The surface this binder covers is a patch of helices, strands and loops on a DUF4365 domain-containing protein from Lachnospiraceae. The binder, a 71-residue minibinder, meets it with two helices. All structures and outcomes here are computed predictions, and none has been measured in an experiment.

Target sequence: MAKTEETLIIEDVLYQNLFGSNPCLAREYGTKEVTVTLLKEKKVKEIVDFLSYNAKKDEFRCYEIKVSMADFKSKAAKTWIGNYNYLVIPRELYLKQSLYEWKEQIPYYVGIIVVNVERRSKWVAKRPAPMEVSAGMKFMLRQSLIRTLFYQNDKLKKNSAAKIEQICQETEK

Starting binder: NSPQQELEMMWDNLLKKTAKKVKDPKKRLKVLREYLDIIEDFAADIEEAEDDEEFKKLKKEYKKKLKKAGQ

The predicted pose of the binder on its target:
């Protein structure tokens, strides 16, 4: 319970970043917890903590959120399969190691975004290197993003219907 | 160098200098937090800078702030 509050705030910061300076106009489309299917030796399902898509450039950004050293060192998959890939960490976690130590523990192409959870702001501490993403992978990423957005919208629709029914029952006493 | 590259270099230099000058881990962290507050503000102002001249002015301004914070 307590550990997820920082994650929720970081997710919101990444979501707000989709809009840039204009909160009414998204520059990118994205959401949290996007399930992707990768073909390695066999099909493997992995979760991208936050995935964004720039439709004008046809580019994907993958973000992996870590809120503690235990979380960072865990064996959970880190799915950095986009054109730009980031490790996203709160500032107090970032300060626990030197930049050199962070760079040794992540792939060279992965950038670092540091989030000030108190201020709900972020800055790029290390730029990512651009990576090529095959047409087939882009097709899968677009489908995964659309599917995830659909299911998240469907969940909201069902929750709204249930809430309306609950309100109606309460007003009938 | 791009403004983002300059920011990264500035922060990396602060980390290296602080590690050499301040050996007590608790004091080191306190100094780094002060520097990071300034770096975060600099990053936000960089996003609003319109040209190279505005960036150069910001860079000078924030270098002064960092020098005072390191006292």
């Amino acid at each position: 319970m307590a550990k997820t509050e920082e994650t929720l705030i970081i997710e919101d910061v990444l979501y707000q970043n989709l809009f840039g300076s204009n909160p009414c106009l998204a520059r990118e489309y994205g959401t949290k917890e996007v399930t992707v299917t990768l073909l390695k030796e066999k099909k493997v399902k992995e979760i991208v903590d936050f995935l964004s898509y720039n439709a004008k450039k046809d580019e994907f950004r993958c973000y992996e959120i870590k809120v503690s050293m235990a979380d960072f060192k865990s064996k959970a998959a880190k799915t950095w399969i986009g054109n730009y890939n980031y490790l996203v960490i709160p500032r107090e976690l970032y300060l626990k190691q030197s930049l050199y130590e962070w760079k040794e523990q992540i792939p060279y192409y992965v950038g670092i975004i540091v989030v000030n959870v108190e201020r709900r702001s972020k800055w790029v501490a290390k730029r990512p290197a651009p990576m090529e993403v095959s047409a087939g992978m882009k097709f899968m990423l677009r489908q995964s993003l659309i599917r995830t957005l659909f299911y998240q919208n469907d969940k909201l629709k069902k929750n709204s219907a249930a809430k309306i029914e609950q309100i109606c029952q309460e007003t009938e006493k | 160098n791009s403004p983002q590259q300059e920011l990264e270099m500035m922060w990396d230099n602060l980390l290296k200098k602080t590690a050499k000058k301040v050996k007590d881990p608790k004091k080191r962290l306190k100094v780094l937090r002060e520097y990071l507050d300034i770096i975060e503000d600099f990053a936000a102002d960089i996003e609003e800078a319109e040209d190279d001249e505005e960036f150069k002015k910001l860079k000078k301004e924030y270098k002064k702030k960092l020098k005072k914070a390191g006292q």

The middle of the target's patch is hydrophobic, formed by Y94, L95 and W123. Positive charges surround it: R91, R119 and K122 face the binder's second helix, while K126 and R127 face its first. Residues numbered up to 71 below belong to the binder, and all higher numbers to the target.

## L36F/D37E

What does L36F/D37E, which enlarges two neighbors in the second helix, do to the starting design? It ranks far lower and is dropped. Originally, L36 rests against the target's R91, L95 and W123, and D37 forms a salt bridge with R91. The candidate cannot be placed reliably on the target. A rigid ring may crowd the site, or the longer acid may misplace its charge.

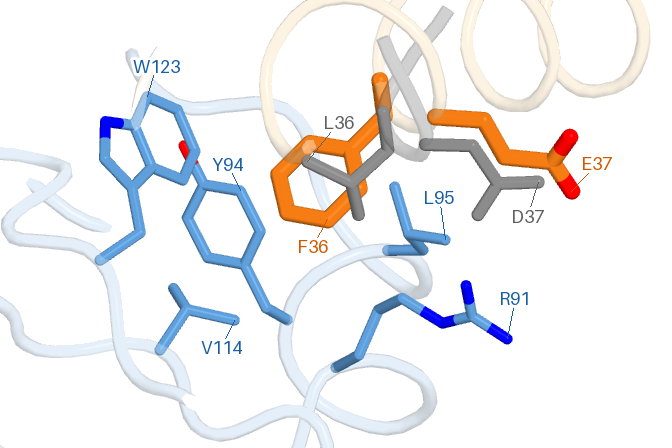
L36F/D37E near the target's R91, L95 and W123, with old side chains gray, new ones orange and target residues blue. These views use one predicted model apiece and draw its polar contacts as dashes; the text goes by what most predictions agree on, which may be fewer bonds.

## Q5N/L7R

How does Q5N/L7R fare in the first helix? It scores below the starting design, which stays. The shorter N5 loses the hold Q5 has on the target's R127, and R7 only grazes W123, where leucine makes nonpolar contact. Nearby, the binder's E8 trades its R127 salt bridge for one with K103, and W11 loses its hydrogen bond to Y94. The disturbance seems to spread along the helix.

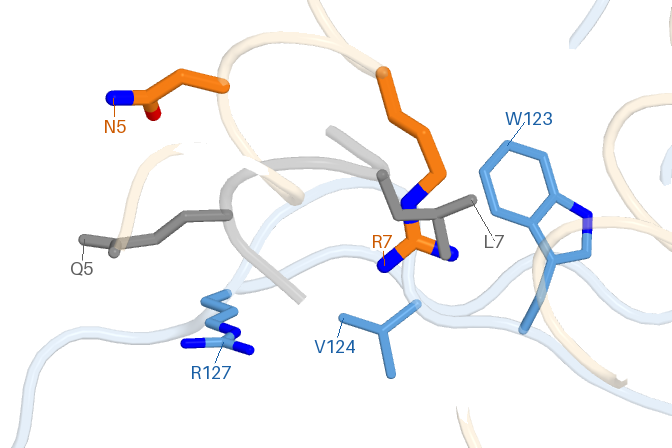
Q5N/L7R beside the target's W123, V124 and R127.

## E8I/D37R

What follows when E8I/D37R replaces an acid in each helix? The modelled interface deteriorates sharply, and neither replacement is kept. E8 and D37 form salt bridges with the target's R127 and R91, respectively. Isoleucine cannot pair with a charge, and arginine would face a like charge, which may be why no dependable binding mode emerges.

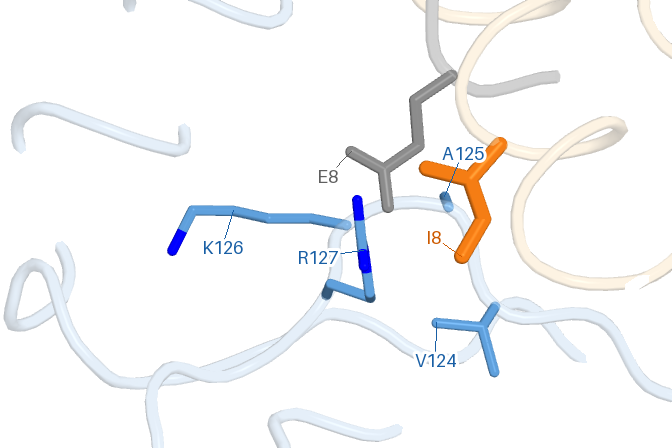
E8I beside the target's V124 through R127.

## L15E/R33E

And if L15E/R33E adds an acid to each helix? This candidate outperforms the start in silico and becomes the best design so far. L15 only skims the target, whereas E15 lies against S98 and hydrogen-bonds to the backbone of L99. E33 keeps a backbone hydrogen bond to R91 but gives up the salt bridge R33 makes with E92. The new loop contact may outweigh that loss, or extra negative charge may suit this basic surface.

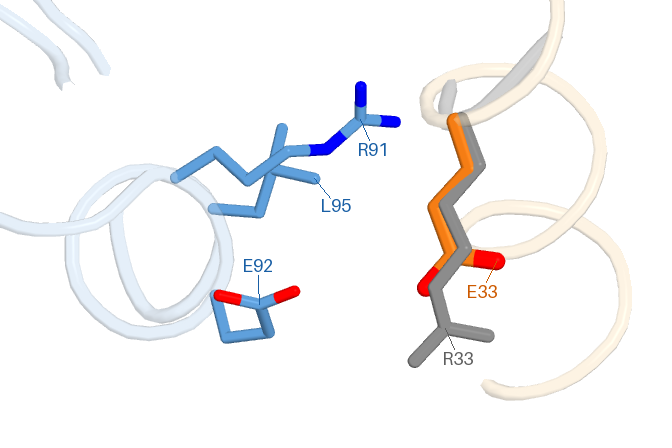
R33E near the target's R91, E92 and L95.

## Q4M/E15Y

Does Q4M/E15Y change the standing of the new design? The two rank about level, so Q4 and E15 stay. M4 still touches the target's R127 but lacks the hydrogen bond from Q4 to the V124 backbone. Y15 lies along Q97 and S98, bonding to the backbone of L95 and Q97 instead of L99. Gains and losses may simply cancel.

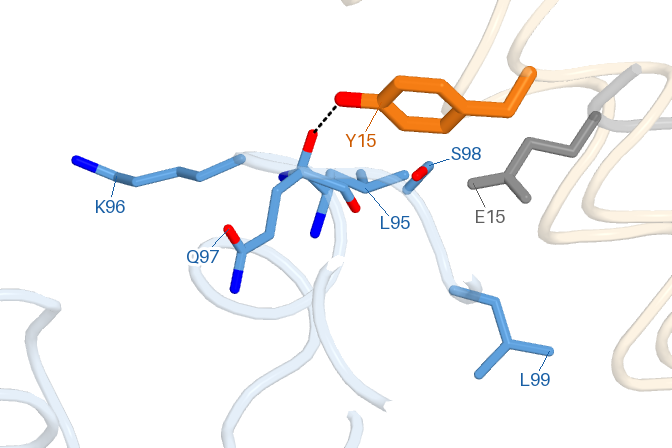
E15Y alongside the target's L95 through L99.

## E40S/D41E

What comes of E40S/D41E, further along the second helix? It falls far below the best design so far and is set aside. E40 bridges the target's R91 and R119 and hydrogen-bonds to N116, while D41 also pairs with R119. The candidate's position on the target becomes uncertain. Serine has neither the charge nor the reach of E40, a likely cause, though the longer E41 may contribute.

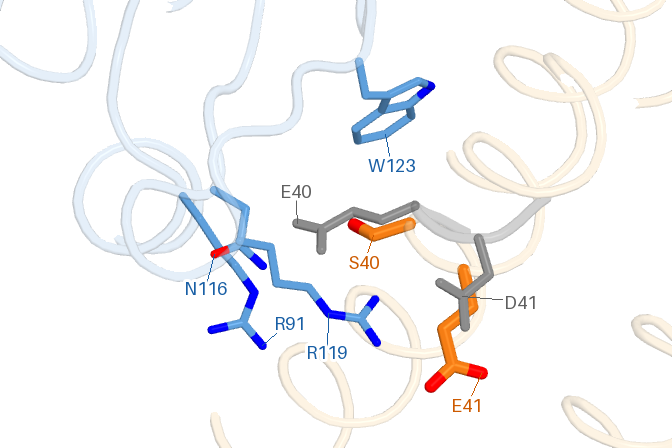
E40S/D41E among the target's R91, N116, R119 and W123.

## E33Y

How does an aromatic ring do at position 33, with E33Y alone? The modelled interface improves, and Y33 is carried forward. E33 offers only a backbone hydrogen bond, whereas tyrosine lies against the target's R91 and L95, and the binder's E40 now touches W123. The ring probably helps by covering the leucine and the nonpolar stem of the arginine.

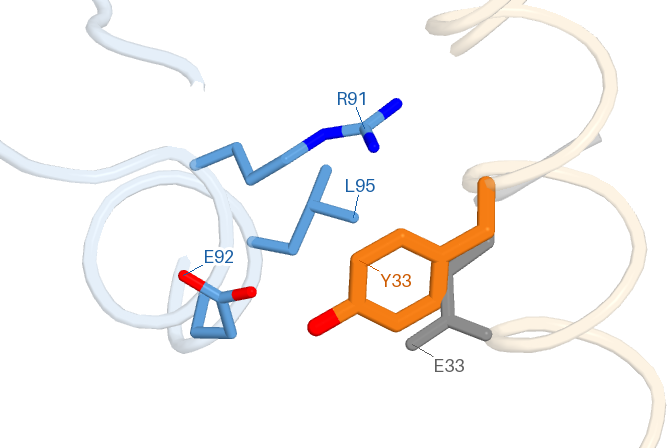
E33Y with the target's R91, E92 and L95.

## W11L

What happens when W11L puts a smaller hydrophobic residue in the first helix? The candidate ranks far lower, so W11 remains. Tryptophan spans the target's Y94, L95 and W123 and hydrogen-bonds to Y94. Leucine touches W123 and A125 but loses Y94 and L95. With only one residue changed, the inference is fairly direct: this spot needs the broad ring, its hydrogen bond, or both.

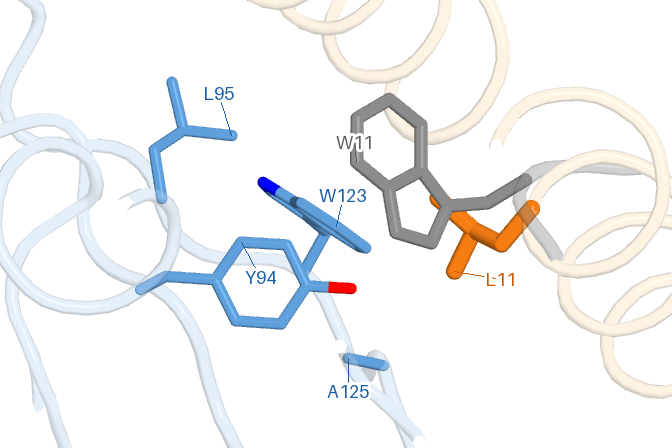
W11L against the target's Y94, L95, W123 and A125.

## Y33S/D37Q

Where does Y33S/D37Q leave the design? It underperforms by a wide margin in silico and is discarded. S33 hydrogen-bonds to the target's R91 but no longer covers L95. Neutral Q37 leans on R119, and the salt bridge with R91 is gone. The binder's L32 also loses touch with L95. A new hydrogen bond seems poor payment for the lost ring and charge.

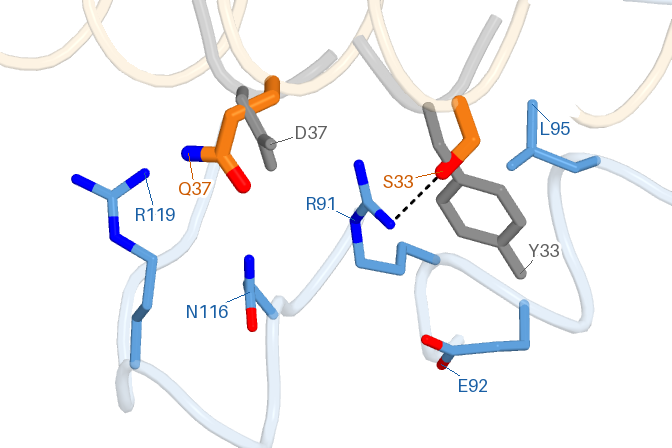
Y33S/D37Q near the target's R91, L95 and R119.

## E47Q

What is the effect of E47Q, which swaps an acid for its amide? The ranking is essentially unchanged, and E47 stays. Its salt bridge with the target's K122 dwindles to a faint contact with glutamine. That pairing evidently adds little, perhaps because water competes well for charges at the edge of an interface.

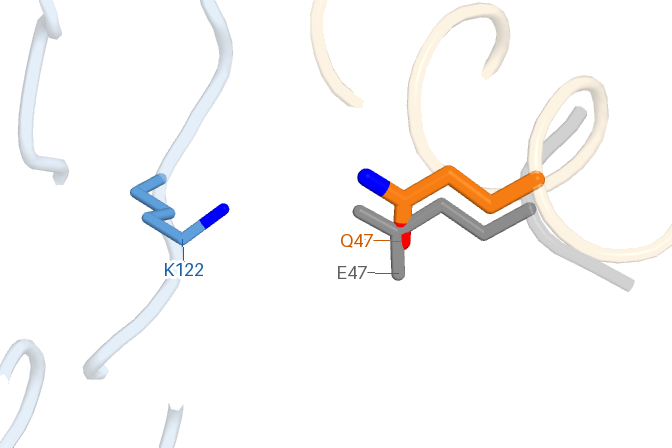
E47Q next to the target's K122.

## Q5E/D37I

Suppose Q5E/D37I adds an acid to one helix and takes one from the other: what then? The candidate scores far below the best design so far and is not kept. E5 adds a salt bridge to the existing contact with the target's R127. I37 forfeits the bridge with R91 and hardly reaches that residue or R119, while the binder's E40 slips off W123. The lost charge at position 37 is the likelier cause.

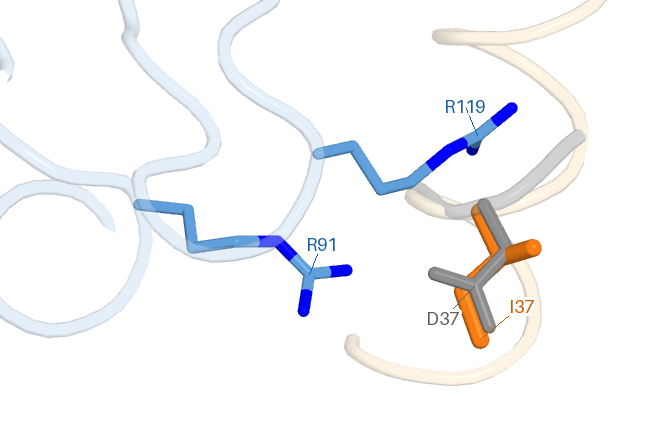
D37I facing the target's R91 and R119.

## Q5E/L36M

How does the same replacement at position 5 fare in Q5E/L36M? This pair ranks higher, and both replacements are carried forward. E5 again forms a salt bridge with the target's R127. M36 keeps the leucine's contacts with R91, L95 and W123 and also reaches Y94, although the binder's L7 eases away from W123. Flexible methionine may fit where phenylalanine would not, but the credit cannot be divided between E5 and M36. The result also strengthens the suspicion against D37I in the previous candidate.

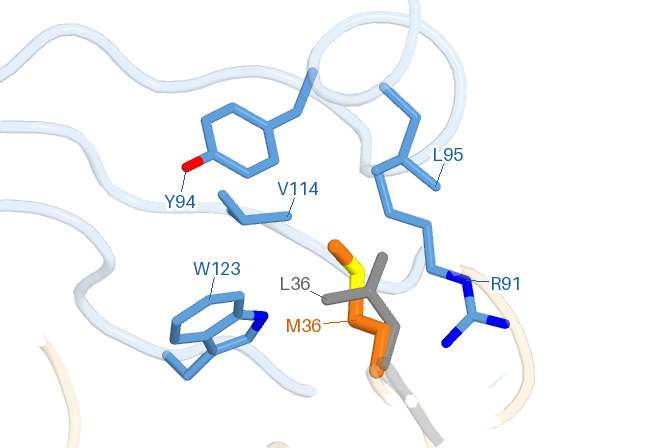
L36M among the target's R91, Y94, L95, V114 and W123.

## E8Q/E40D

What do two conservative replacements, E8Q/E40D, bring? The modelled interface deteriorates greatly, and both glutamates stay. Q8 still touches the target's A125 and K126 but loses the salt bridge and backbone hydrogen bond to R127. The binder's Q4 also lets go of V124 and R127. The shorter D40 holds R91 and N116 and bonds to W123, but no longer pairs with R119. Charge may matter at position 8, and reach at position 40.

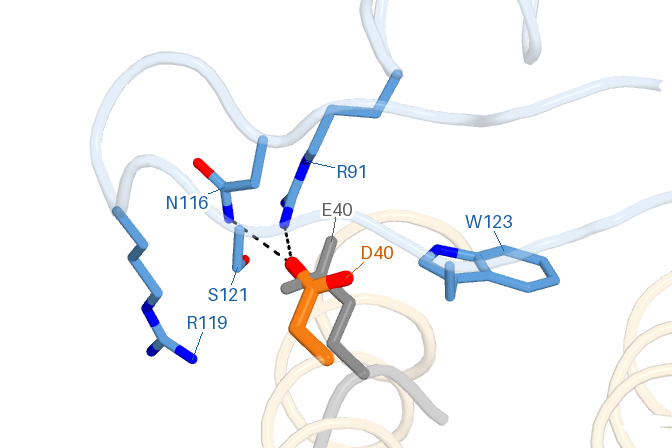
E40D amid the target's R91, N116, R119 and W123.

## E8V/M36A

How does the design respond to the smaller side chains of E8V/M36A? It ranks far lower, and the candidate is dropped. No trustworthy arrangement of the complex is found. Valine cannot reproduce the polar bonds from E8 to the target's R127, and alanine would probably leave a gap where methionine meets Y94, L95 and W123.

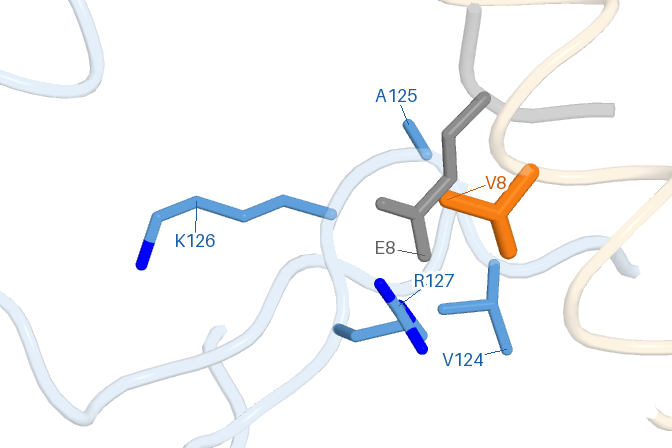
E8V beside the target's V124 through R127.

## E8L/L32V

What about E8L/L32V, with a longer hydrophobic residue at position 8? It underperforms heavily in silico and is left behind. L8 touches the target's A125 and R127 without the salt bridge or hydrogen bond. V32 still meets L95, but the binder's W11 loses L95 and E15 loses S98. Nonpolar contact appears not to substitute for the acid, though the shorter valine may share responsibility.

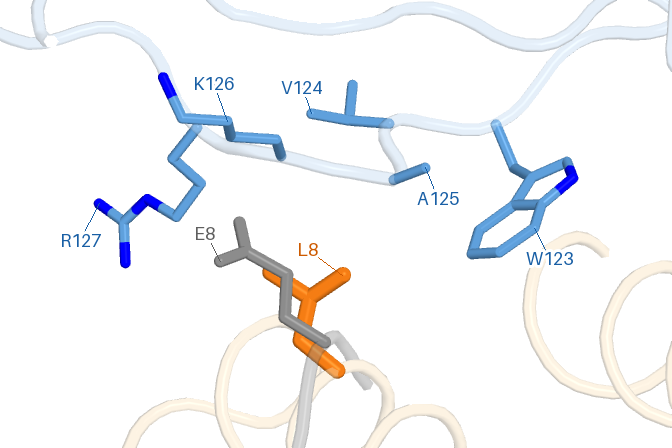
E8L along the target's W123 through R127.

## L7R/E8R

What results when L7R/E8R puts adjacent arginines in the first helix? The candidate scores far below the best design so far, which stands. L7 only brushes the target at this stage, but E8 is bonded to R127. The prediction finds no convincing placement, plausibly because the new positive charges are repelled by the target's K126 and R127.

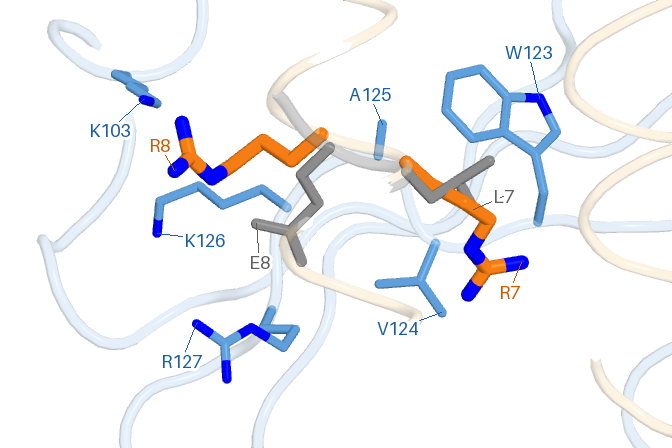
L7R/E8R laid onto the earlier design's pose, near the target's K103 and W123 through R127.

## What the target asks of a binder

The best design overall carries Q5E/L15E/R33Y/L36M relative to the start. It ranks far higher, and its interface is predicted with confidence.

Final binder: NSPQEELEMMWDNLEKKTAKKVKDPKKRLKVLYEYMDIIEDFAADIEEAEDDEEFKKLKKEYKKKLKKAGQ

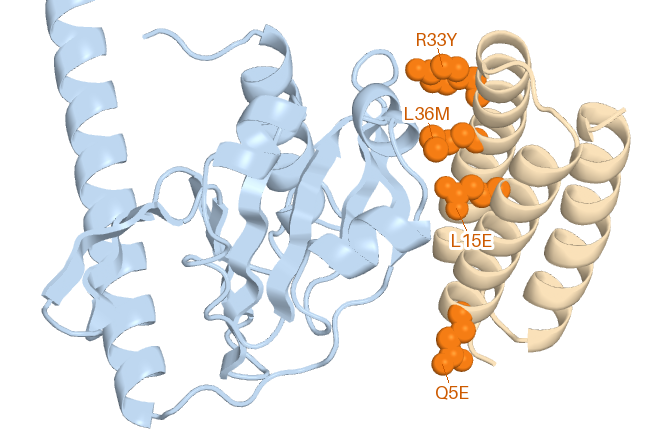
The whole final complex, with the target pale blue, the binder pale orange and side chains that differ from the start as orange spheres.

The predictions favor a hydrophobic center flanked by acids. Over the target's Y94, L95 and W123, they favor tryptophan at binder position 11, tyrosine at 33 and a flexible methionine at 36, supported by L29, L32 and I39. The evidence is clearest for W11 and Y33, each tested by a single replacement.

Around that center, they favor E8 and E5 facing the target's R127, and D37, E40 and D41 facing R91 and R119. Every candidate that alters position 8, 37 or 40 ranks far lower, even when an acid is only lengthened or shortened, although each also carries a second replacement. The edges look more tolerant: position 47 takes glutamine, and positions 4 and 15 together take methionine and tyrosine, with little change.

The predictions argue against shrinking the central side chains, removing the acids beside them, or pointing positive charge at the target's arginines. A rigid ring at position 36 is also suspect.